The binder covers a mostly helical surface of an addiction module toxin of the RelE/StbE family from Bifidobacterium. This surface mixes nonpolar side chains, including methionines and valines, with polar and acidic ones. The binder is an antibody Fv.

Target sequence: MVRRVRRAAYKVEILPKAVGDMSGAVSYIAGELHSPHAAEDLMSGLNAAIENLAEFPYSHPSYMPIRPLRHEYRRVMVGNYGVFYWVDEQAATVTVARVVYARRDLPRHLS

Starting design: VH: QVQLVQSGAEVKKPGASVKVSCKAFGYTSLLQFSHWVRQAPGQGLEWVGWIVPLIGITNYAQKFQGRVTMTRDTSISTAYMELSRLRSDDTAVYYCARNGLSPIGMAIWGQGTMVTVSS VL: DIQMTQSPSSVSASVGDRVTIACRASESIKKNLNWYQQRPGKAPQLLIYAASKLASGVPSRFSGSGSGTDFTLTINSLQPEDFATYYCQQDGSKPYTFGGGTKLEIK

Co-folded model of the target and the binder:
């Protein structure tokens, strides 16, 4: 029996930079914008989206900027934030690399 | 499946502190909210607060602000709640609980930790 | 703080009965309401989330309804394992608050 109720074929790894991105976004919304409920909503949405990647990592579009990248990135949107990840099929691993507000210079935040 | 296992019962005197641990076993997302909820003997449930273990952000009920501290050690999948300046009305079972894979409700609960405060 | 008022505080019923438990919020919480079951000596277990959605593994004889301030948990065709205490809880505004509980006893 699989450990998750959804047929999770992939493990999900979250890079330290993505952890920092999420912490910064939540801290900004809760603190600077005085919107702690909105910060909780964002965290809940991020959690749901990232957990869904364990089952359906290819269901989101590839992100292909003009600048070449080291990985084939994909993007899933959670509100105004883009969750950028790639899939290593051989390792059965999804790597979440960044979580960034959609109107920023996205290629500069990826490697 | 996820299982939350809490530290053992504690007996404390008024004025002391207690620190309860909650270790997660199985697959978990560290982005899940780790809640703490207490229940005095024969009474209902009371939310104490939450921590998000991955990023360390906390939120406490105002009643506990200044007396509670929630922390975590992600390397051992463990969340902690420390309550200071204990008094007899802090006697309760303390539960940790997590939201499930969907961002809704407290789907996963620890077994509870009895904290008794008596002189 | 949003106060959650449950009624009744206790109810006696027989296996096979239909039971309805009410929960009222002191202000609108939209659909941000959860229901829990607690057996004696056990941790609570999630039954219903978002006012009306069944949690994983919960039998379909449980249902929830309501929005705003007035919410209902219904248990159709009671089973022996349903005799427990039931709590509503709002998660629309912090602090998250619980109703006082409804003890469902066998008649």
């Amino acid at each position: 029996m699989v450990r998750r109720v959804r047929r999770a074929a992939y493990k999900v790894e979250i890079l330290p930079k993505a952890v920092g991105d999420m912490s910064g976004a939540v801290s900004y919304i809760a603190g600077e914008l005085h919107s702690p409920h909105a910060a909780e909503d964002l965290m809940s949405g991020l959690n749901a989206a990232i957990e869904n990647l364990a089952e359906f990592p290819y269901s989101h579009p590839s992100y292909m900027p003009i600048r070449p990248l080291r990985h084939e990135y994909r993007r899933v949107m959670v509100g105004n934030y883009g969750v950028f990840y790639w899939v290593d099929e051989q390792a059965a691993t999804v790597t979440v690399a960044r979580v960034v507000y959609a109107r920023r210079d996205l290629p500069r935040h990826l490697s | 499946q996820v299982q939350l296992v809490q530290s053992g019962a504690e007996v404390k005197k008024p004025g002391a502190s207690v620190k309860v641990s909650c270790k997660a076993f199985g697959y978990t997302s560290l982005l899940q909210f780790s809640h703490w909820v207490r229940q005095a003997p024969g009474q209902g449930l009371e939310w104490v607060g939450w921590i998000v273990p991955l990023i360390g952000i906390t939120n406490y009920a105002q009643k506990f602000q200044g007396r509670v501290t929630m922390t975590r050690d992600t390397s051992i999948s463990t969340a902690y709640m420390e309550l200071s300046r204990l008094r007899s009305d802090d006697t309760a079972v303390y539960y940790c609980a997590r939201n499930g894979l969907s961002p809704i409700g407290m789907a996963i609960w620890g077994q509870g930790t009895m904290v008794t405060v008596s002189s | 703080d949003i106060q959650m008022t449950q009624s009744p505080s206790s109810v006696s019923a027989s296996v096979g009965d239909r039971v309805t438990i009410a929960c009222r919020a002191s202000e609108s919480i939209k659909k941000n309401l959860n229901w829990y079951q607690q057996r004696p000596g056990k941790a609570p277990q999630l039954l219903i989330y978002a006012a009306s959605k069944l949690a994983s593994g919960v039998p379909s004889r449980f249902s929830g309804s309501g929005s705003g301030t007035d919410f209902t948990l219904t248990i159709n065709s009671l089973q022996p394992e349903d005799f427990a205490t039931y709590y509503c809880q709002q998660d629309g505004s912090k602090p998250y608050t619980f109703g006082g509980g409804t003890k469902l006893e066998i008649k």

Binder residues carry the prefix H: for the heavy chain or L: for the light chain, and residues without a prefix belong to the target. Numbering runs sequentially along each chain and follows no antibody scheme. Every structure and effect described here is a prediction, and none rests on a binding measurement. Each mutant is built on and compared with the current lead, which at first is the starting design.

## Mutant 1: heavy 31, 33 and 50

H:L31H + H:F33G + H:W50R ranks worse than the starting design. Neither has a reliably placed complex, so contacts cannot explain the difference. The replacements trade hydrophobic side chains in CDR-H1 and CDR-H2 for a polar ring, a glycine and a positive charge, which may remove surface useful for packing.

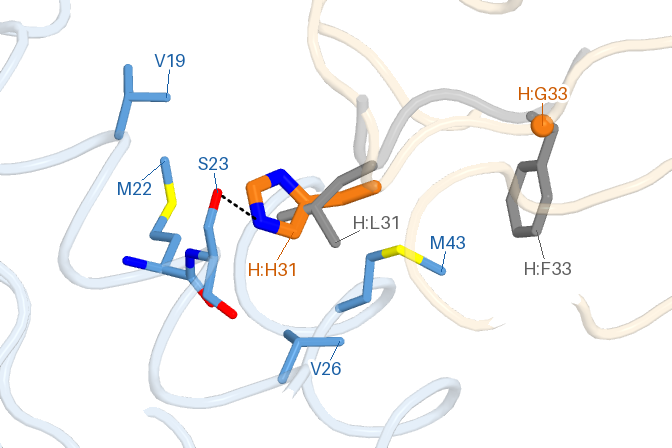
H:L31H + H:F33G near M22, V26 and M43, with the old binder laid onto the new pose; old side chains are gray, new ones orange and target residues blue. These views use one predicted model apiece and draw its polar contacts as dashes; some don't hold up in repeat predictions, and the text doesn't count them.

## Mutant 2: heavy 101 and 103, light 56

H:L101R + H:P103N + L:S56W leaves the ranking about the same and is not kept. CDR-H3 becomes more polar and CDR-L2 gains a large aromatic ring, but the binding geometry remains uncertain.

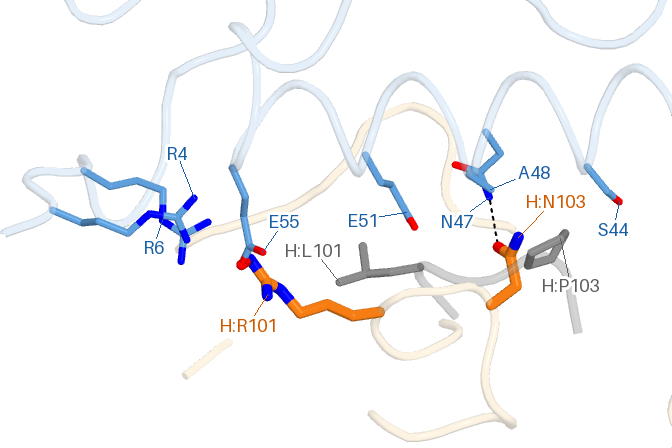
H:L101R + H:P103N, with target residues including S44, N47 and E51.

## Mutant 3: heavy 31, 50 and 52

H:L31F + H:W50L + H:V52S is predicted to diminish binding. Bulk is added to CDR-H1 and removed from CDR-H2. With no trustworthy pose, the loss cannot be traced to any contact.

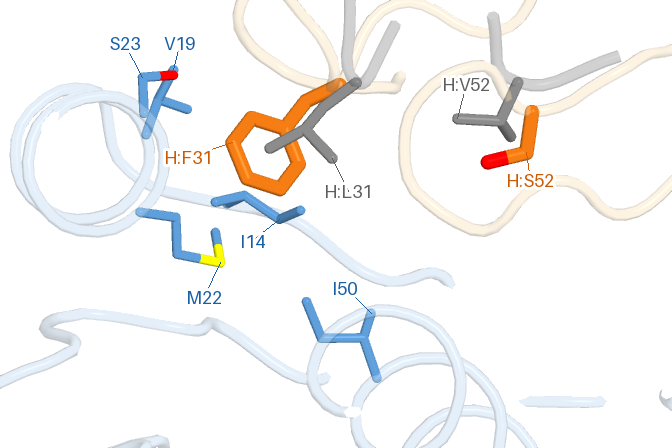
H:L31F + H:V52S near I14, M22 and I50, with the old binder laid onto the new pose.

## Mutant 4: heavy 57

With H:I57V, the modelled interaction is essentially unchanged, and the starting design stays. Valine keeps the branched, nonpolar character of isoleucine with one carbon fewer, and the Fv still has no settled placement.

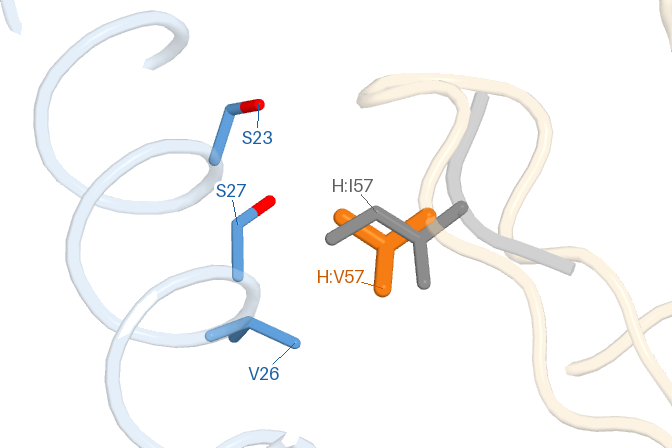
H:I57V beside S23, V26 and S27.

## Mutant 5: heavy 55

H:I55V is inferior by the score. The same trimming that is tolerated at H:57 carries a cost here. This suggests that side-chain reach matters at H:55, although the pose is too uncertain to identify a partner.

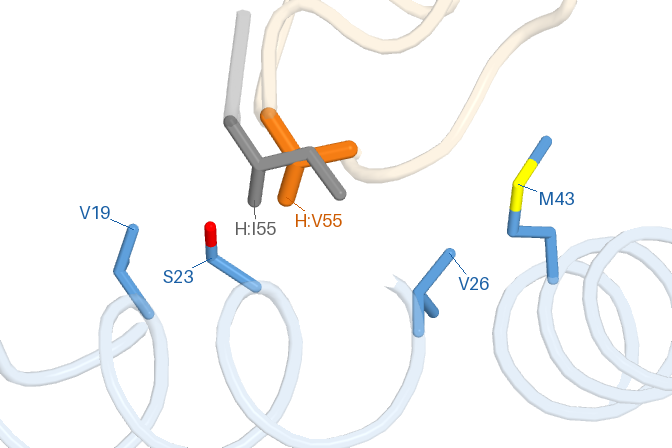
H:I55V with V19, S23, V26 and M43.

## Mutant 6: heavy 31, 33 and 55

The modelled interaction gets weaker with H:L31H + H:F33Y + H:I55L. CDR-H1 gains polar groups while H:55 changes its branching. No dependable contacts are available, and the effects cannot be separated within this mutant.

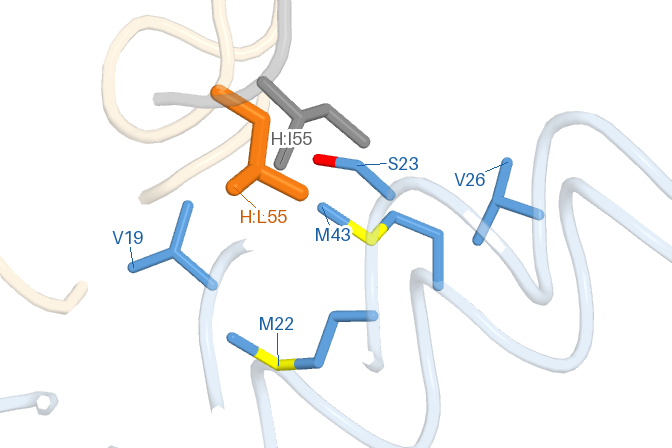
H:I55L among V19, M22, S23, V26 and M43.

## Mutant 7: heavy 27, 55 and 103

H:Y27S + H:I55S + H:P103Y ranks worse. Serines replace larger side chains, and CDR-H3 loses the backbone restraint of a proline. Shortening H:55 may again contribute, but the unresolved complex offers no confirmation.

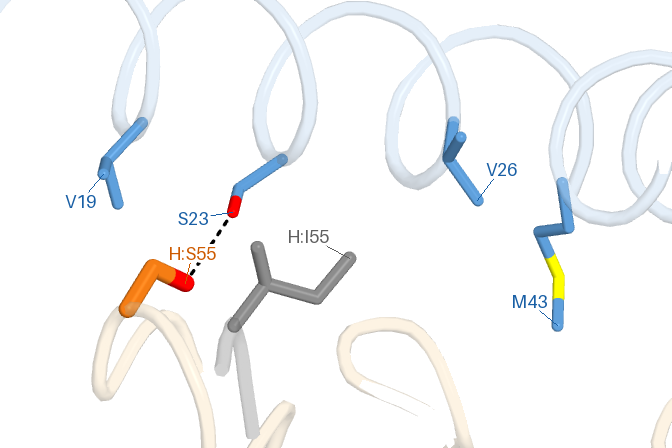
H:I55S near V19, S23, V26 and M43.

## Mutant 8: heavy 55, light 56 and 92

H:I55F + L:S56E + L:G92V is predicted to diminish binding, so the starting design remains the current lead. An aromatic ring, a negative charge and the loss of a flexible glycine arrive together, still without a credible pose to explain the result.

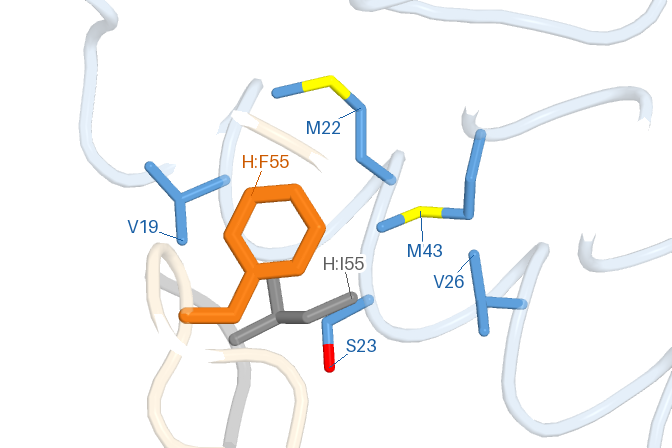
H:I55F with V19, M22, S23, V26 and M43.

## Mutant 9: heavy 29 and 32, light 96

H:S29A + H:Q32Y + L:Y96F is predicted to boost binding and becomes the current lead. The Fv now has a well-defined position on the target. L:F96 packs against P36, while H:A29 only grazes N47 and H:Y32 has marginal contact with M43.

Phenylalanine lacks the hydroxyl of tyrosine and offers a suitably nonpolar face to a proline ring. The heavy-chain replacements may act indirectly by shaping CDR-H1. None is tested alone, so the gain belongs to the combination.

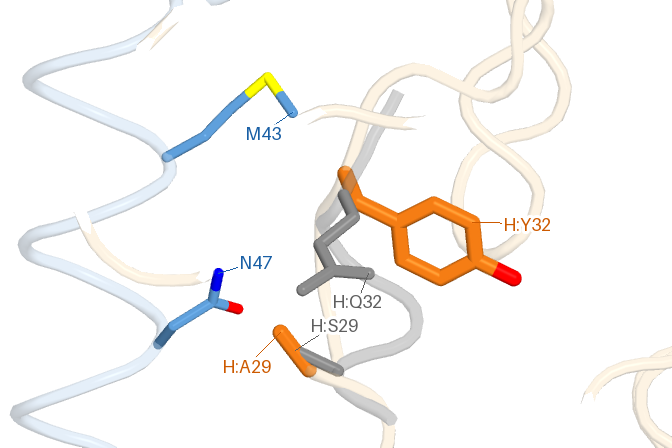
H:S29A + H:Q32Y near M43 and N47, with the old binder laid onto the new pose.

## Mutant 10: heavy 33

H:F33H ranks far worse. In the current lead, H:F33 rests against E40 and M43, and with histidine the Fv loses its defined placement. The smaller, polar ring is probably a poor cover for the methionine and the aliphatic part of the glutamate.

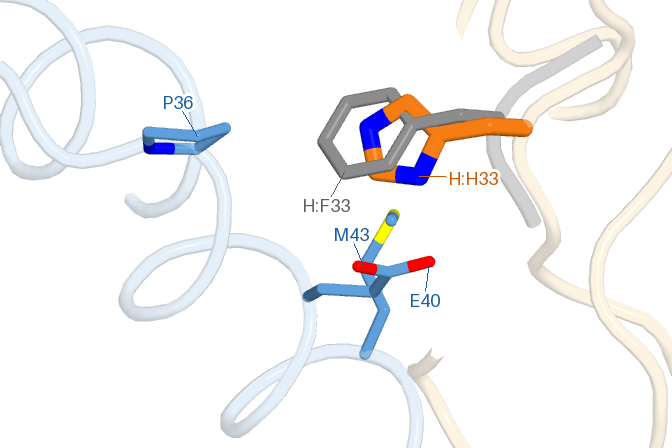
H:F33H beside P36, E40 and M43.

## Mutant 11: heavy 30

H:L30P is about level by the score and is not carried forward. H:L30 lies against I14 and I50 and makes a backbone hydrogen bond to N47, whereas proline keeps only the I50 contact. Elsewhere, H:N99 loses its hydrogen bond to E40, and H:I104 its packing against H37 and E40. These losses do not explain the unchanged rank, though a stiffer loop might offset them.

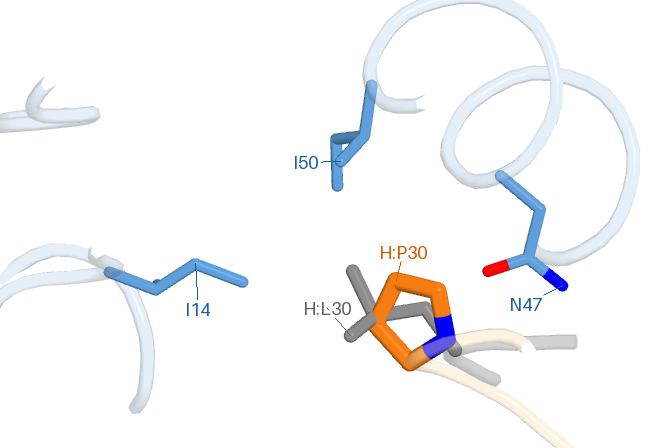
H:L30P with I14, N47 and I50.

## Mutant 12: heavy 31, 33 and 99

With H:L31Q + H:F33Y + H:N99D, the modelled interaction gets much weaker, and the pose becomes uncertain. In the current lead, H:L31 packs against M43 and L46 and its backbone hydrogen-bonds to N47. H:F33 covers E40 and M43, and H:N99 hydrogen-bonds to E40.

Each replacement is a plausible cause. Glutamine and tyrosine bring polar groups to the packing around M43, while aspartate swaps a hydrogen-bond donor for a charge that could repel E40.

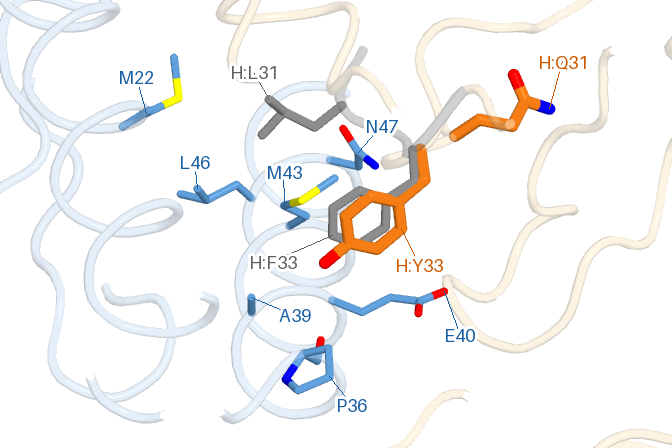
H:L31Q + H:F33Y near E40, M43, L46 and N47, with the mutant laid onto the earlier design's pose.

## Mutant 13: heavy 31, 55 and 57

H:L31V + H:I55Y + H:I57L is far inferior by the score, and no reliable placement survives. Beforehand, H:I55 sits against V19, M22, S23 and V26, with H:I57 alongside on S23 and V26. Tyrosine may be too bulky for that helix face, and valine at H:31 may fall short of M43 and L46. The mutant does not distinguish these explanations.

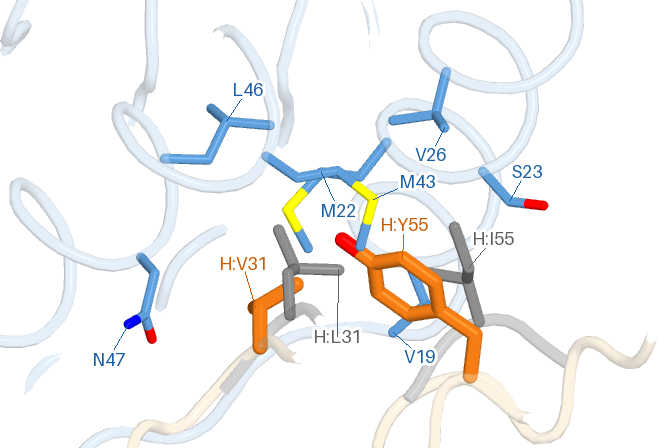
H:L31V + H:I55Y, with target residues including M22, V26, M43 and L46.

## Mutant 14: heavy 55

H:I55L is predicted to boost binding greatly and becomes the current lead. Leucine retains the packing against M22, S23 and V26 and gives up V19. The benefit therefore seems to come from shape: moving the branch point one carbon outward may seat the same nonpolar volume more comfortably against the helix.

This replacement also appears in mutant 6, which ranks worse. Its companions there, or the different parent design, may mask its value.

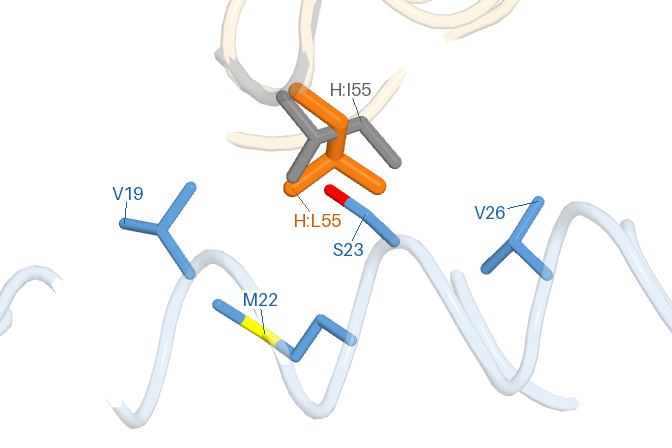
H:I55L beside V19, M22, S23 and V26.

## Mutant 15: heavy 33

H:F33S makes the modelled interaction far weaker. The ring that covers E40 and M43 is gone, and the binding geometry is again unresolved. Together with the histidine result, this points to a need for a large nonpolar side chain at H:33.

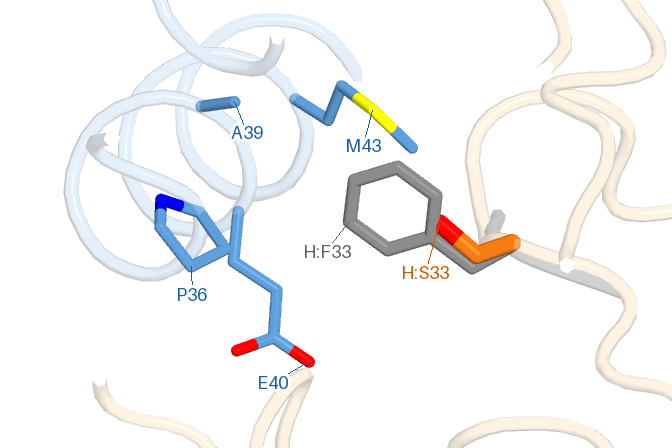
H:F33S near P36, A39, E40 and M43, with the mutant laid onto the earlier design's pose.

## Mutant 16: heavy 103

H:P103K ranks worse than the current lead. Proline packs against E40 and S44, while lysine only brushes E40 and forms no salt bridge. A nearby acid is not enough to reward a positive charge, and the compact proline probably provides a better fit or loop shape.

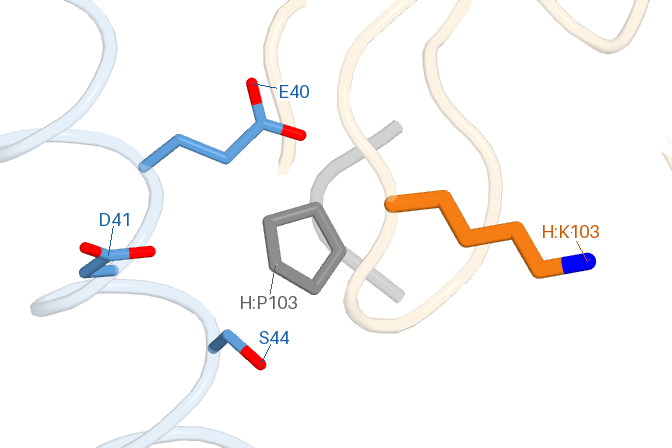
H:P103K with E40, D41 and S44.

## Mutant 17: heavy 57, light 32 and 92

H:I57V + L:N32H + L:G92Y is superior by the score and becomes the current lead. Packing at H:57 shifts from V26 to S23 and S27. L:H32 hydrogen-bonds to and packs against the target's H37, just as the asparagine does. L:G92 has only glancing contact with H34, P36 and H37, and tyrosine merely skims P36.

Valine may fit better beside the new H:L55, or the histidine ring may offer H37 a broader face. The contacts do not settle which replacement helps, and H:I57V alone is neutral on the starting design.

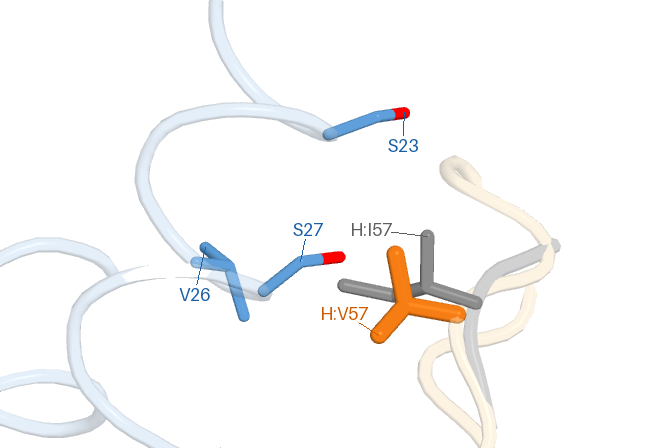
H:I57V near S23, V26 and S27.

## Mutant 18: heavy 101

H:L101D is predicted to diminish binding sharply and is not kept. Neither side chain has a persistent target contact, so the effect appears indirect. L:D91 loses its backbone hydrogen bond to H37 and comes close to the like-charged E40. H:L55 also loses V26, although H:L31 gains packing against N47. The added acid may rearrange CDR-H3 and shift the Fv on the target.

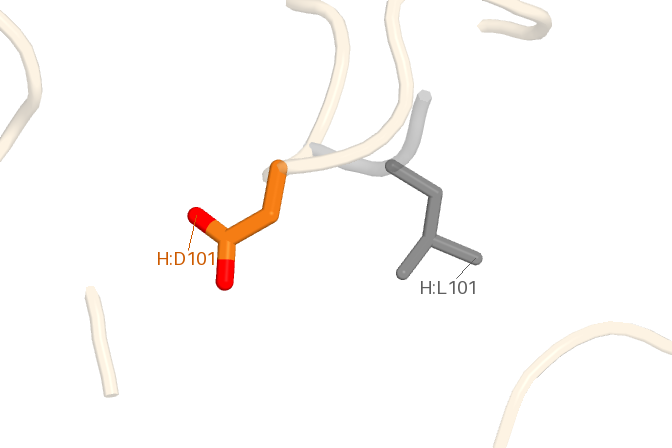
H:L101D, with the old binder laid onto the new pose and no target residue near enough to draw.

## What this target wants from a binder

The best design overall is mutant 17, which ranks far better than the start and has a confidently predicted interface. It carries H:S29A + H:Q32Y + H:I55L + H:I57V + L:N32H + L:G92Y + L:Y96F.

Final design: VH: QVQLVQSGAEVKKPGASVKVSCKAFGYTALLYFSHWVRQAPGQGLEWVGWIVPLLGVTNYAQKFQGRVTMTRDTSISTAYMELSRLRSDDTAVYYCARNGLSPIGMAIWGQGTMVTVSS VL: DIQMTQSPSSVSASVGDRVTIACRASESIKKHLNWYQQRPGKAPQLLIYAASKLASGVPSRFSGSGSGTDFTLTINSLQPEDFATYYCQQDYSKPFTFGGGTKLEIK

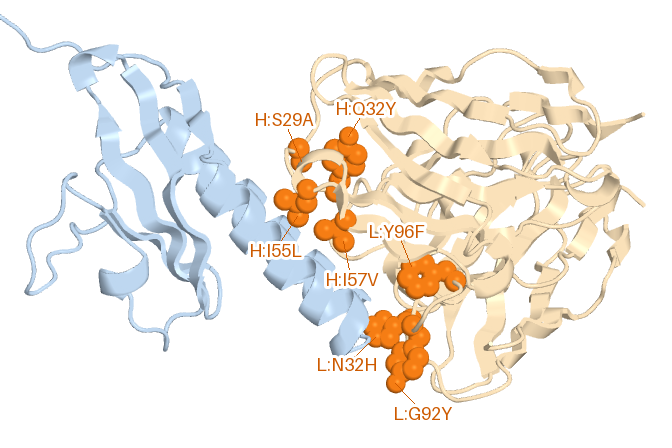
The whole final complex, with the target pale blue, the binder pale orange and the side chains that differ from the start as orange spheres.

The predictions favor a nonpolar center around M43, formed by H:L31, H:F33 and H:V52, with the clearest evidence for phenylalanine at H:33. On the neighboring helix they favor leucine at H:55, which packs against M22, S23 and V26 and, in the final design, makes a backbone hydrogen bond to S23. H:V57 on S23 and S27, H:W50 on A30 and H:L30 on I50 extend the packed surface.

Hydrogen bonds surround this center. H:Y27 pairs with E51, the neutral amide of H:N99 with E40, and the backbone at H:L30 and H:L31 with N47. L:H32 and L:D91 both bond to H37, while H:I104 lies against H37 and E40, and L:F96 covers P36. Most of these roles come from the modelled structure and are not isolated by single replacements.

The predictions disfavor smaller, polar residues at H:33, valine at H:55, lysine in place of H:P103 and aspartate at H:101. Aromatic rings at H:55, replacements of H:L31 or H:W50, and an acid at H:99 also rank worse, but are tested only in combinations. Overall, they favor closely fitted nonpolar side chains on the helices and neutral hydrogen-bond donors for the target's glutamates.